# Editing a nanobody against GfV-B16-ORF1

Target, GfV-B16-ORF1 from Ichnoviriform: MYCVVDVLGFKQSGEKFILKEFAMIIFDGETMKHWEFVVKPPYPFDNLLKEHQIMNLWMTRNVHGISWDSGTITHEESKPYIRKILKKARTIYVRGSEKKKWLQSVLGFSVHIVDLKKHECPSTMKLKELLGLTCAVDQYAMGFESAGENVKLIRRWMLQTNIIPESKENNCCRCPFSI

Starting nanobody, numbered sequentially along the chain: EVQLVESGGGLVQAGDSLRLSCTASGRTSGINIVAWFRQAPGKEREFVSVILTDYNVADYADSVRGRFSISADSAKNTVYLQMNSLKPEDTAVYYCAVITKFSSFSLSSESSYDHWGQGTQVTVSS

Backbone model:
């Protein structure tokens, strides 16, 4: 069983990361499950240093579109939930050393985490181009990044490059967004 | 290309005020983080202030907090630095700078800024 994980969020003092969107795909060899959620802010926006207020507003406007005040679960609820789901994984795949480090800090247990950037996994922008995923119904057509869409793009790339084995369930149909 | 032009520098007495202007021209689309840095003779360039122009959210170096004020006029593509209660240690060449690339890690670091003006001299005499 493997998981593909991506996260989006904001910066805090020193490059500390504040989770906003968590997404993953779990594959057990037969079925694929997709989870995603948005985490409530840990404190009011005005408690951020001004530098971080500026950077976070910029990221909302230009990167992911996720507001500070959005979310359905608290940070306290998110960590045990992430740990519970991921403790069953044999291998966890992420793209980027910063996301790997963050995930290691949250899990609190030893697990095999592969940084796909070291396997030459392209950026999300390049993945859209390479995989031909410019279907108009996709949130990416609006220019915002989504962790939920990122894990789908990353998994398709992993299948095409044989990082994970193909199966009947993994065979590419036509564009999943085609009518 | 974006071009930045500073103006409003000059020679003043300690306790006086000056207003610097930074006007952007050329490819200004998507530029909304604008900062001021300064460089005194023989010193490294240091952060002064930054603004996110579309939200009017600002930050300042501790050495100028409460004395300097940064603001933006989006209609003119211009950012202002109002400098009050000037001290001789404020003597420097003042530069405006912008972030146009998606890889900024710190707004107080000059390495985060990819376009710079030519600078305007501010001299504060005692």

Every structure and binding outcome here is a computer prediction rather than a measurement.

## Mutant 1

What do L52F and F102Y do to the starting template, where binder L52 lies against target I54, L57 and W58, and binder F102 against target W58 and V63?

Prediction: The pair is computed to be unfavorable, so the template stays. No reliable binding pose emerges. Either larger side chain might crowd the area around target W58, but there are no contacts to confirm this.

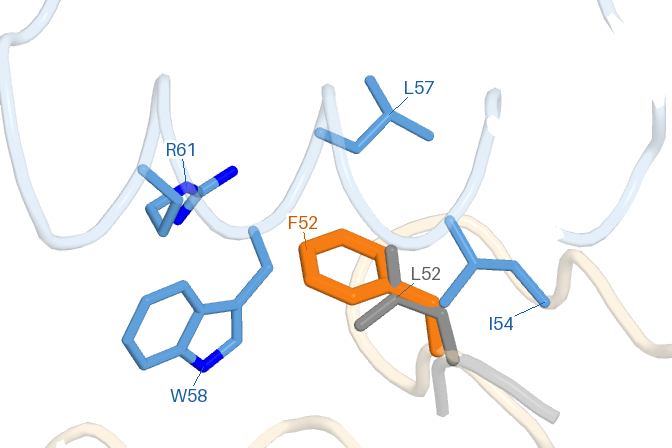
Binder L52F beside target I54, L57, W58 and R61, with the old side chain gray, the new one orange and target residues blue. Throughout, dashed lines are the polar contacts of just the one model drawn; the text follows the consensus of the predictions, so the two can differ.

## Mutant 2

How do F102R and S104T fare, given that binder F102 rests on target W58 and V63 while binder S104 grazes target K11?

Prediction: Computed binding is about the same, and neither edit is kept. Both new residues retain the old partners, while the pose shifts and binder F105 meets target M55. Arginine's long hydrocarbon stem may stand in for the ring.

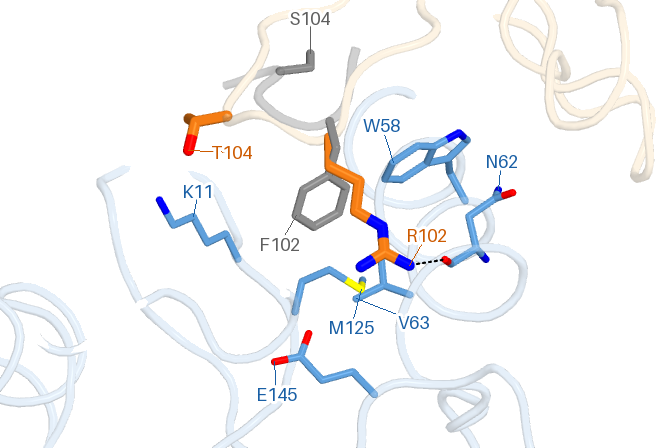
Binder F102R and S104T among target residues including K11, W58 and V63.

## Mutant 3

Binder Y55 touches target L57, and binder L107 sits against target E51, I54 and M55, its backbone hydrogen-bonded to E51. What follows from Y55Q and L107A?

Prediction: These edits are computed to be unfavorable and are dropped. The binder cannot be placed with confidence. Both edits remove nonpolar surface, a plausible cause, though neither can be singled out.

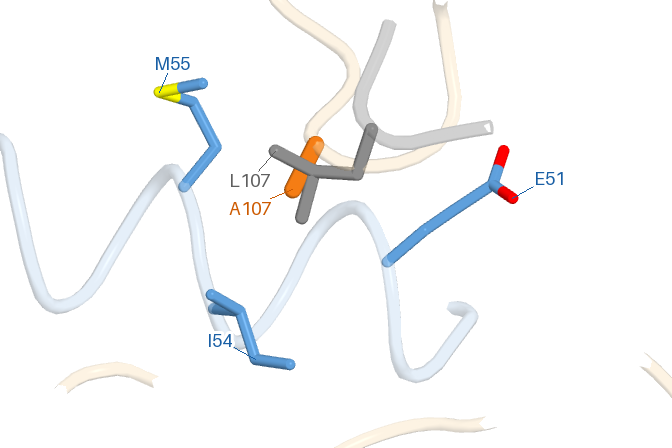
Binder L107A with target E51, I54 and M55.

## Mutant 4

What about A58V and L107R, where binder A58 skims target K50 and I54, and binder L107 covers target E51, I54 and M55?

Prediction: The template stays, as this mutant is computed to be unfavorable. In a shifted pose, binder V58 skims only target K50, and binder F105 reaches target M55. Binder R107 forms a salt bridge with target E51 but gives up the backbone bond and the contacts with I54 and M55. A charge pair seems a poor trade for that nonpolar packing.

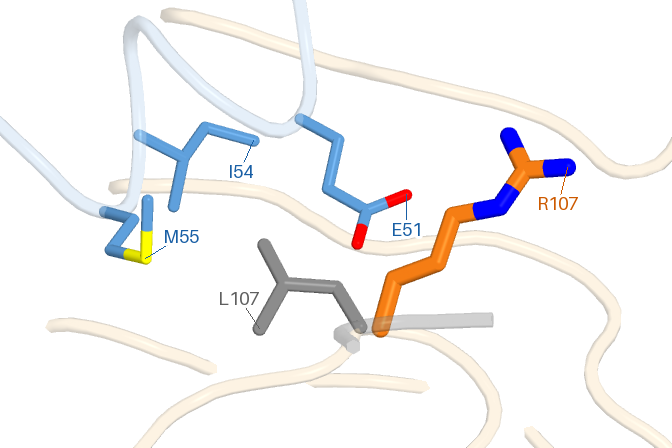
Binder L107R with target E51, I54 and M55.

## Mutant 5

Binder Y55 leans on target L57, and binder S104 only brushes target K11. What is the effect of Y55H with S104M?

Prediction: The effect is computed to be neutral, leaving the template in place. The pose moves, with binder H55 still on target L57 and binder M104 now against target K11. A smaller ring appears adequate at position 55, and the added contact brings no evident gain.

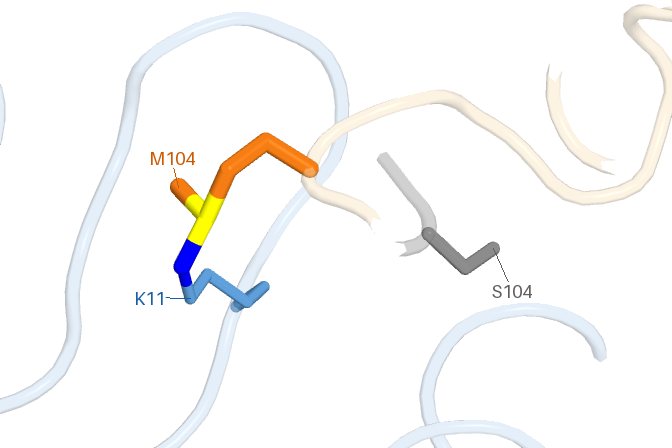
Binder S104M near target K11, with the old binder laid onto the new pose.

## Mutant 6

What happens with I33L and V57P, when binder I33 contacts target I54 and W58, and binder V57 contacts target I54?

Prediction: Little changes in computed binding, and the edits are set aside. In an altered pose, binder L33 keeps only target W58, while binder P57 stays on target I54. Both replacements are nonpolar, which may explain the tolerance.

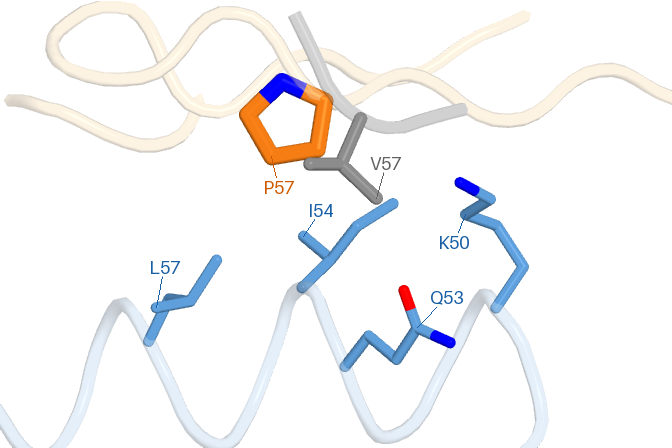
Binder V57P with target K50, Q53, I54 and L57.

## Mutant 7

Binder N32 hydrogen-bonds to target W58, and binder V57 rests on target I54. How do N32Q and V57L fare?

Prediction: Together they are computed to be favorable, and this mutant becomes the template. The pose shifts, and binder Q32 only grazes target W58 and R61. Binder L57 spreads across target K50, Q53 and I54. Leucine's longer reach along this helix is a likely contributor, although the two edits are not separated.

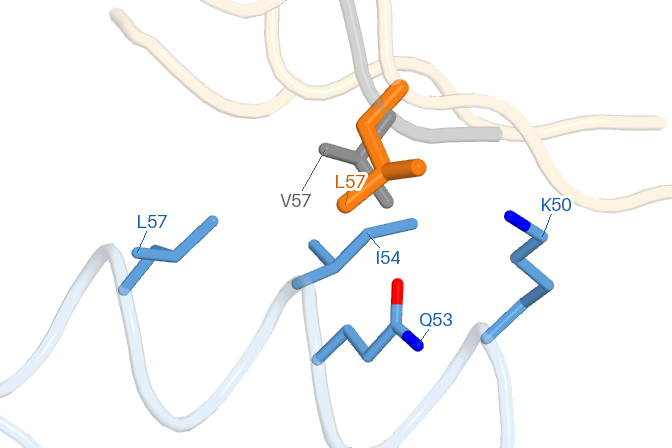
Binder V57L with target K50, Q53, I54 and L57.

## Mutant 8

What do Y55W and L107H do, with binder Y55 lying on target L57 and binder L107 on target E51, I54 and M55?

Prediction: They are computed to be strongly unfavorable and are discarded. No dependable pose is found. Polar, rigid histidine may suit target I54 and M55 poorly, or tryptophan may be too large for its site.

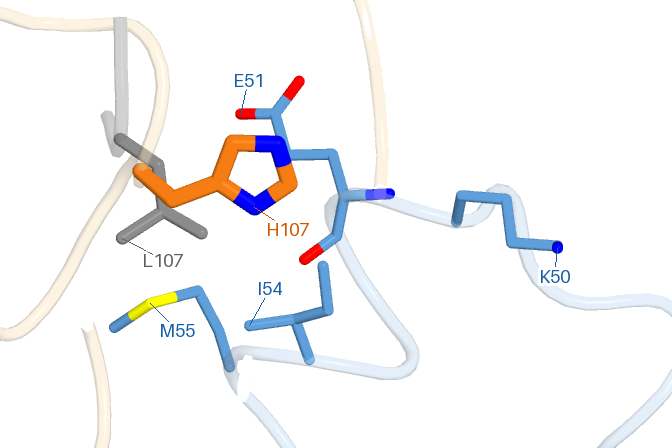
Binder L107H with target K50, E51, I54 and M55.

## Mutant 9

In the template, binder Y55 contacts target L57 and binder F105 contacts target K11. What comes of Y55H and F105W?

Prediction: This combination is computed to be favorable, and both edits enter the template. Binder H55 keeps target L57, binder W105 spans target K11, E15, K16 and F17, and binder S104 gains a backbone hydrogen bond to target K11. The larger ring probably helps by covering more of the target's strands, especially as Y55H was part of a neutral pair in mutant 5.

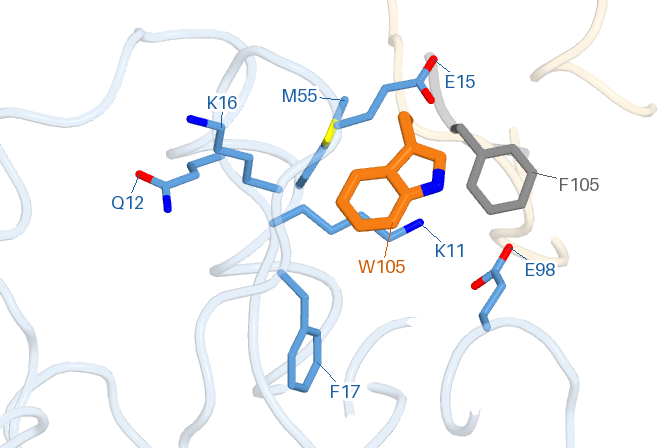
Binder F105W among target residues including K11, E15, K16 and F17.

## Mutant 10

Binder Q32 now hydrogen-bonds to target W58 and N62 and lies against W58 and R61, while binder L107 still covers target E51, I54 and M55. What about Q32L with L107R?

Prediction: The result is computed to be very unfavorable, and the template stands. Binder L32 keeps the packing but loses the hydrogen bonds. Binder R107 holds only target E51. Binder W105 moves from target K11 and E15 toward E51, I54 and M55, and binder S104 loses its backbone bond. As in mutant 4, arginine seems unable to replace leucine, though the lost bonds may also matter.

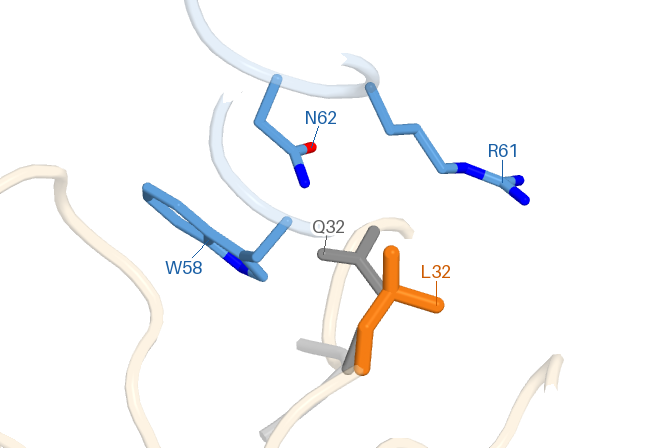
Binder Q32L with target W58, R61 and N62.

## Mutant 11

How do D59S and L107I fare, where binder D59 touches target K50, and binder L107 has its backbone bond to target E51 and its contacts with E51, I54 and M55?

Prediction: The pair is computed to be roughly neutral and is not adopted. Binder S59 only skims target K50, E51 and I54. Binder I107 keeps leucine's packing partners, although the backbone bonds at binder positions 107 and 104 disappear. This suggests that aliphatic packing matters more at 107 than the hydrogen bond.

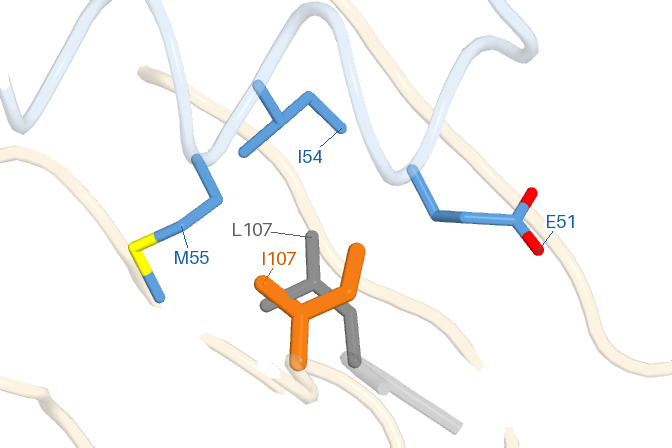
Binder L107I with target E51, I54 and M55.

## Mutant 12

Binder D54 forms a salt bridge with target R61, and binder S106 hydrogen-bonds to target E51. What follows from D54K and S106R?

Prediction: Computed to be highly unfavorable, these edits are left behind. The complex has no trustworthy pose. Lysine could be repelled by target R61, and arginine may not fit where a small serine sits.

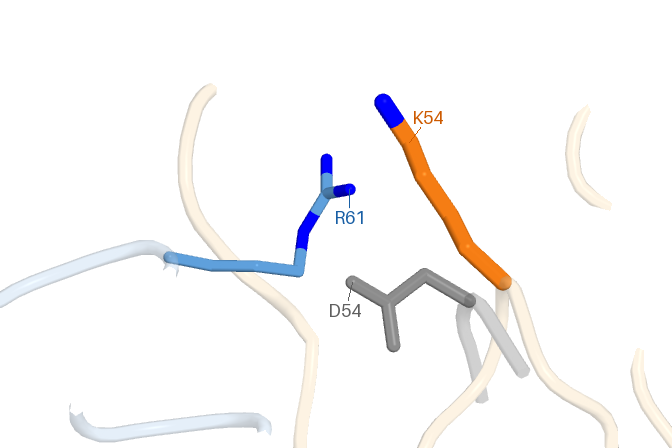
Binder D54K with target R61.

## Mutant 13

What happens with D54E and L57R, given that binder D54 pairs with target R61 and binder L57 lies along target K50, Q53 and I54?

Prediction: Computed binding holds about level, so the template is unchanged. Binder E54 has no lasting target contact. Binder R57 hydrogen-bonds to target Q53 and rests on target I54 and L57, but sits near the like charge of target K50. Gains and losses may cancel, and the salt bridge appears dispensable in this setting.

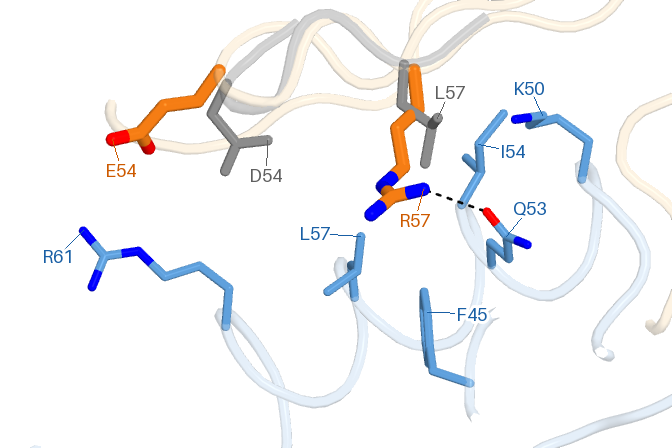
Binder L57R and D54E among target residues including K50, Q53, I54, L57 and R61.

## Mutant 14

Binder V50 just reaches target I54, and the backbone of binder S104 bonds to target K11. What is the effect of V50W and S104Y?

Prediction: The mutant is computed to be strongly unfavorable and goes no further. Its placement on the target is uncertain. Both edits put bulky rings where small residues sit, so crowding at either site is a reasonable guess.

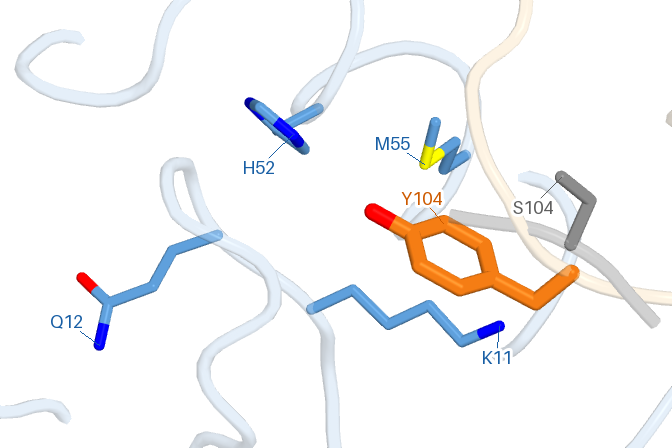
Binder S104Y near target K11, Q12, H52 and M55, with the mutant laid onto the template's pose.

## Mutant 15

What do H55F and W105F do, when binder H55 touches target L57 and binder W105 covers target K11, E15, K16 and F17?

Prediction: The change is computed to be unfavorable, so the template keeps H55 and W105. Binder F55 touches target R61 as well as L57, but binder F105 reaches only target K11, and binder S104 loses its backbone bond. Alongside mutant 9, this points to the value of tryptophan's broad face.

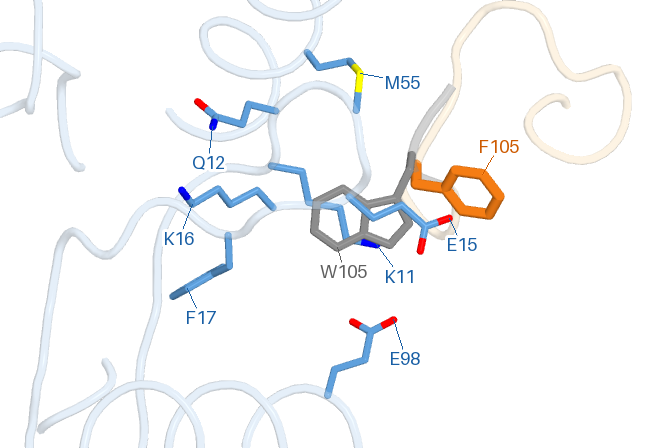
Binder W105F among target residues including K11, E15, K16 and F17.

## Mutant 16

Binder G30 brushes target W58 and N62, and binder F102 now sits against target K11, M55 and W58. How do G30A and F102R fare?

Prediction: Neither is kept, since the pair is computed to be unfavorable. Binder A30 makes no consistent contact. Binder R102 lies on target W58 and M59 and forms a salt bridge with target E145. Binder W105 trades target E15 and K16 for M55 and M59, and binder S104 loses its backbone bond. F102R was tolerated in mutant 2, so the cost may come from disturbing the newer tryptophan, or from G30A.

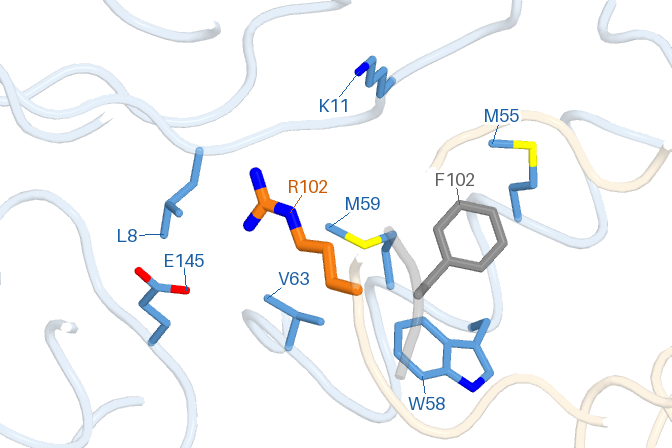
Binder F102R among target residues including K11, M55, W58, M59 and E145.

## Mutant 17

What comes of F102L and S104G, where binder F102 contacts target K11, M55 and W58, and binder S104 bonds through its backbone to target K11?

Prediction: The edits are computed to be favorable, and both join the template. Binder L102 nestles against target M55, W58 and M59, while binder G104 only grazes target K11 and M55. Leucine may fit this nonpolar patch better, and glycine may let the loop adjust, but their contributions cannot be told apart.

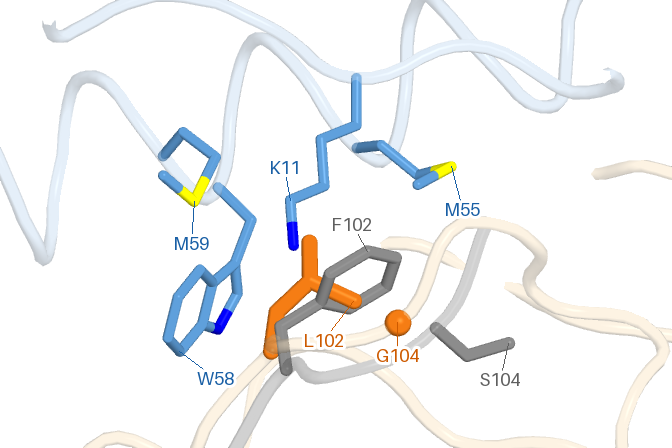
Binder F102L and S104G with target K11, M55, W58 and M59.

## Which design comes out best?

Mutant 17 does, carrying N32Q, Y55H, V57L, F102L, S104G and F105W. Its binding is computed to be far more favorable than that of the starting nanobody, and its interface is modelled with confidence.

Final sequence: EVQLVESGGGLVQAGDSLRLSCTASGRTSGIQIVAWFRQAPGKEREFVSVILTDHNLADYADSVRGRFSISADSAKNTVYLQMNSLKPEDTAVYYCAVITKLSGWSLSSESSYDHWGQGTQVTVSS

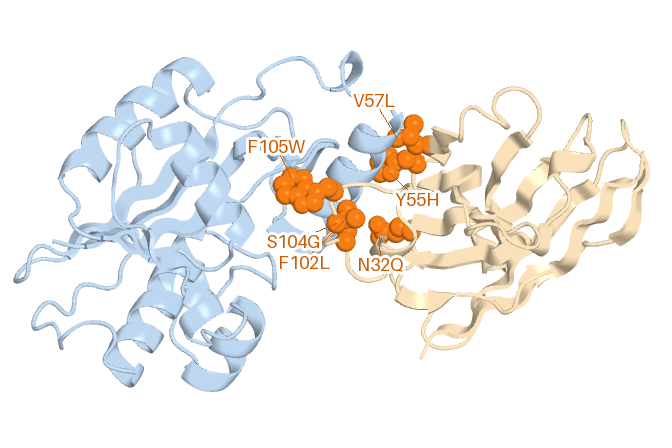
The whole final complex, with the target pale blue, the binder pale orange and the side chains that differ from the start as orange spheres.

## What does this target want from a binder?

The predictions favor nonpolar side chains of moderate size over the helical face formed by target I54, M55, L57, W58 and M59. Binder I33, L52, L57, L102 and L107 supply them. Position 107 appears especially selective: isoleucine is tolerated, but every mutant with alanine, histidine or arginine there is computed to be unfavorable.

On the neighboring strands, the predictions favor tryptophan at binder position 105. In the final model it covers target K11, E15, K16 and F17 and hydrogen-bonds to target E98, while the backbone of binder S103 bonds to target K11. Elsewhere, binder Q32 hydrogen-bonds to target N62, binder D54 pairs with target R61, and binder H55 offers a modest ring to target L57.

The predictions argue against larger aromatics at binder positions 50, 52 and 104, positive charges at 54 and 106, and edits that draw W105 off the strands. Because every mutant carries two edits, these preferences for single positions remain inferences.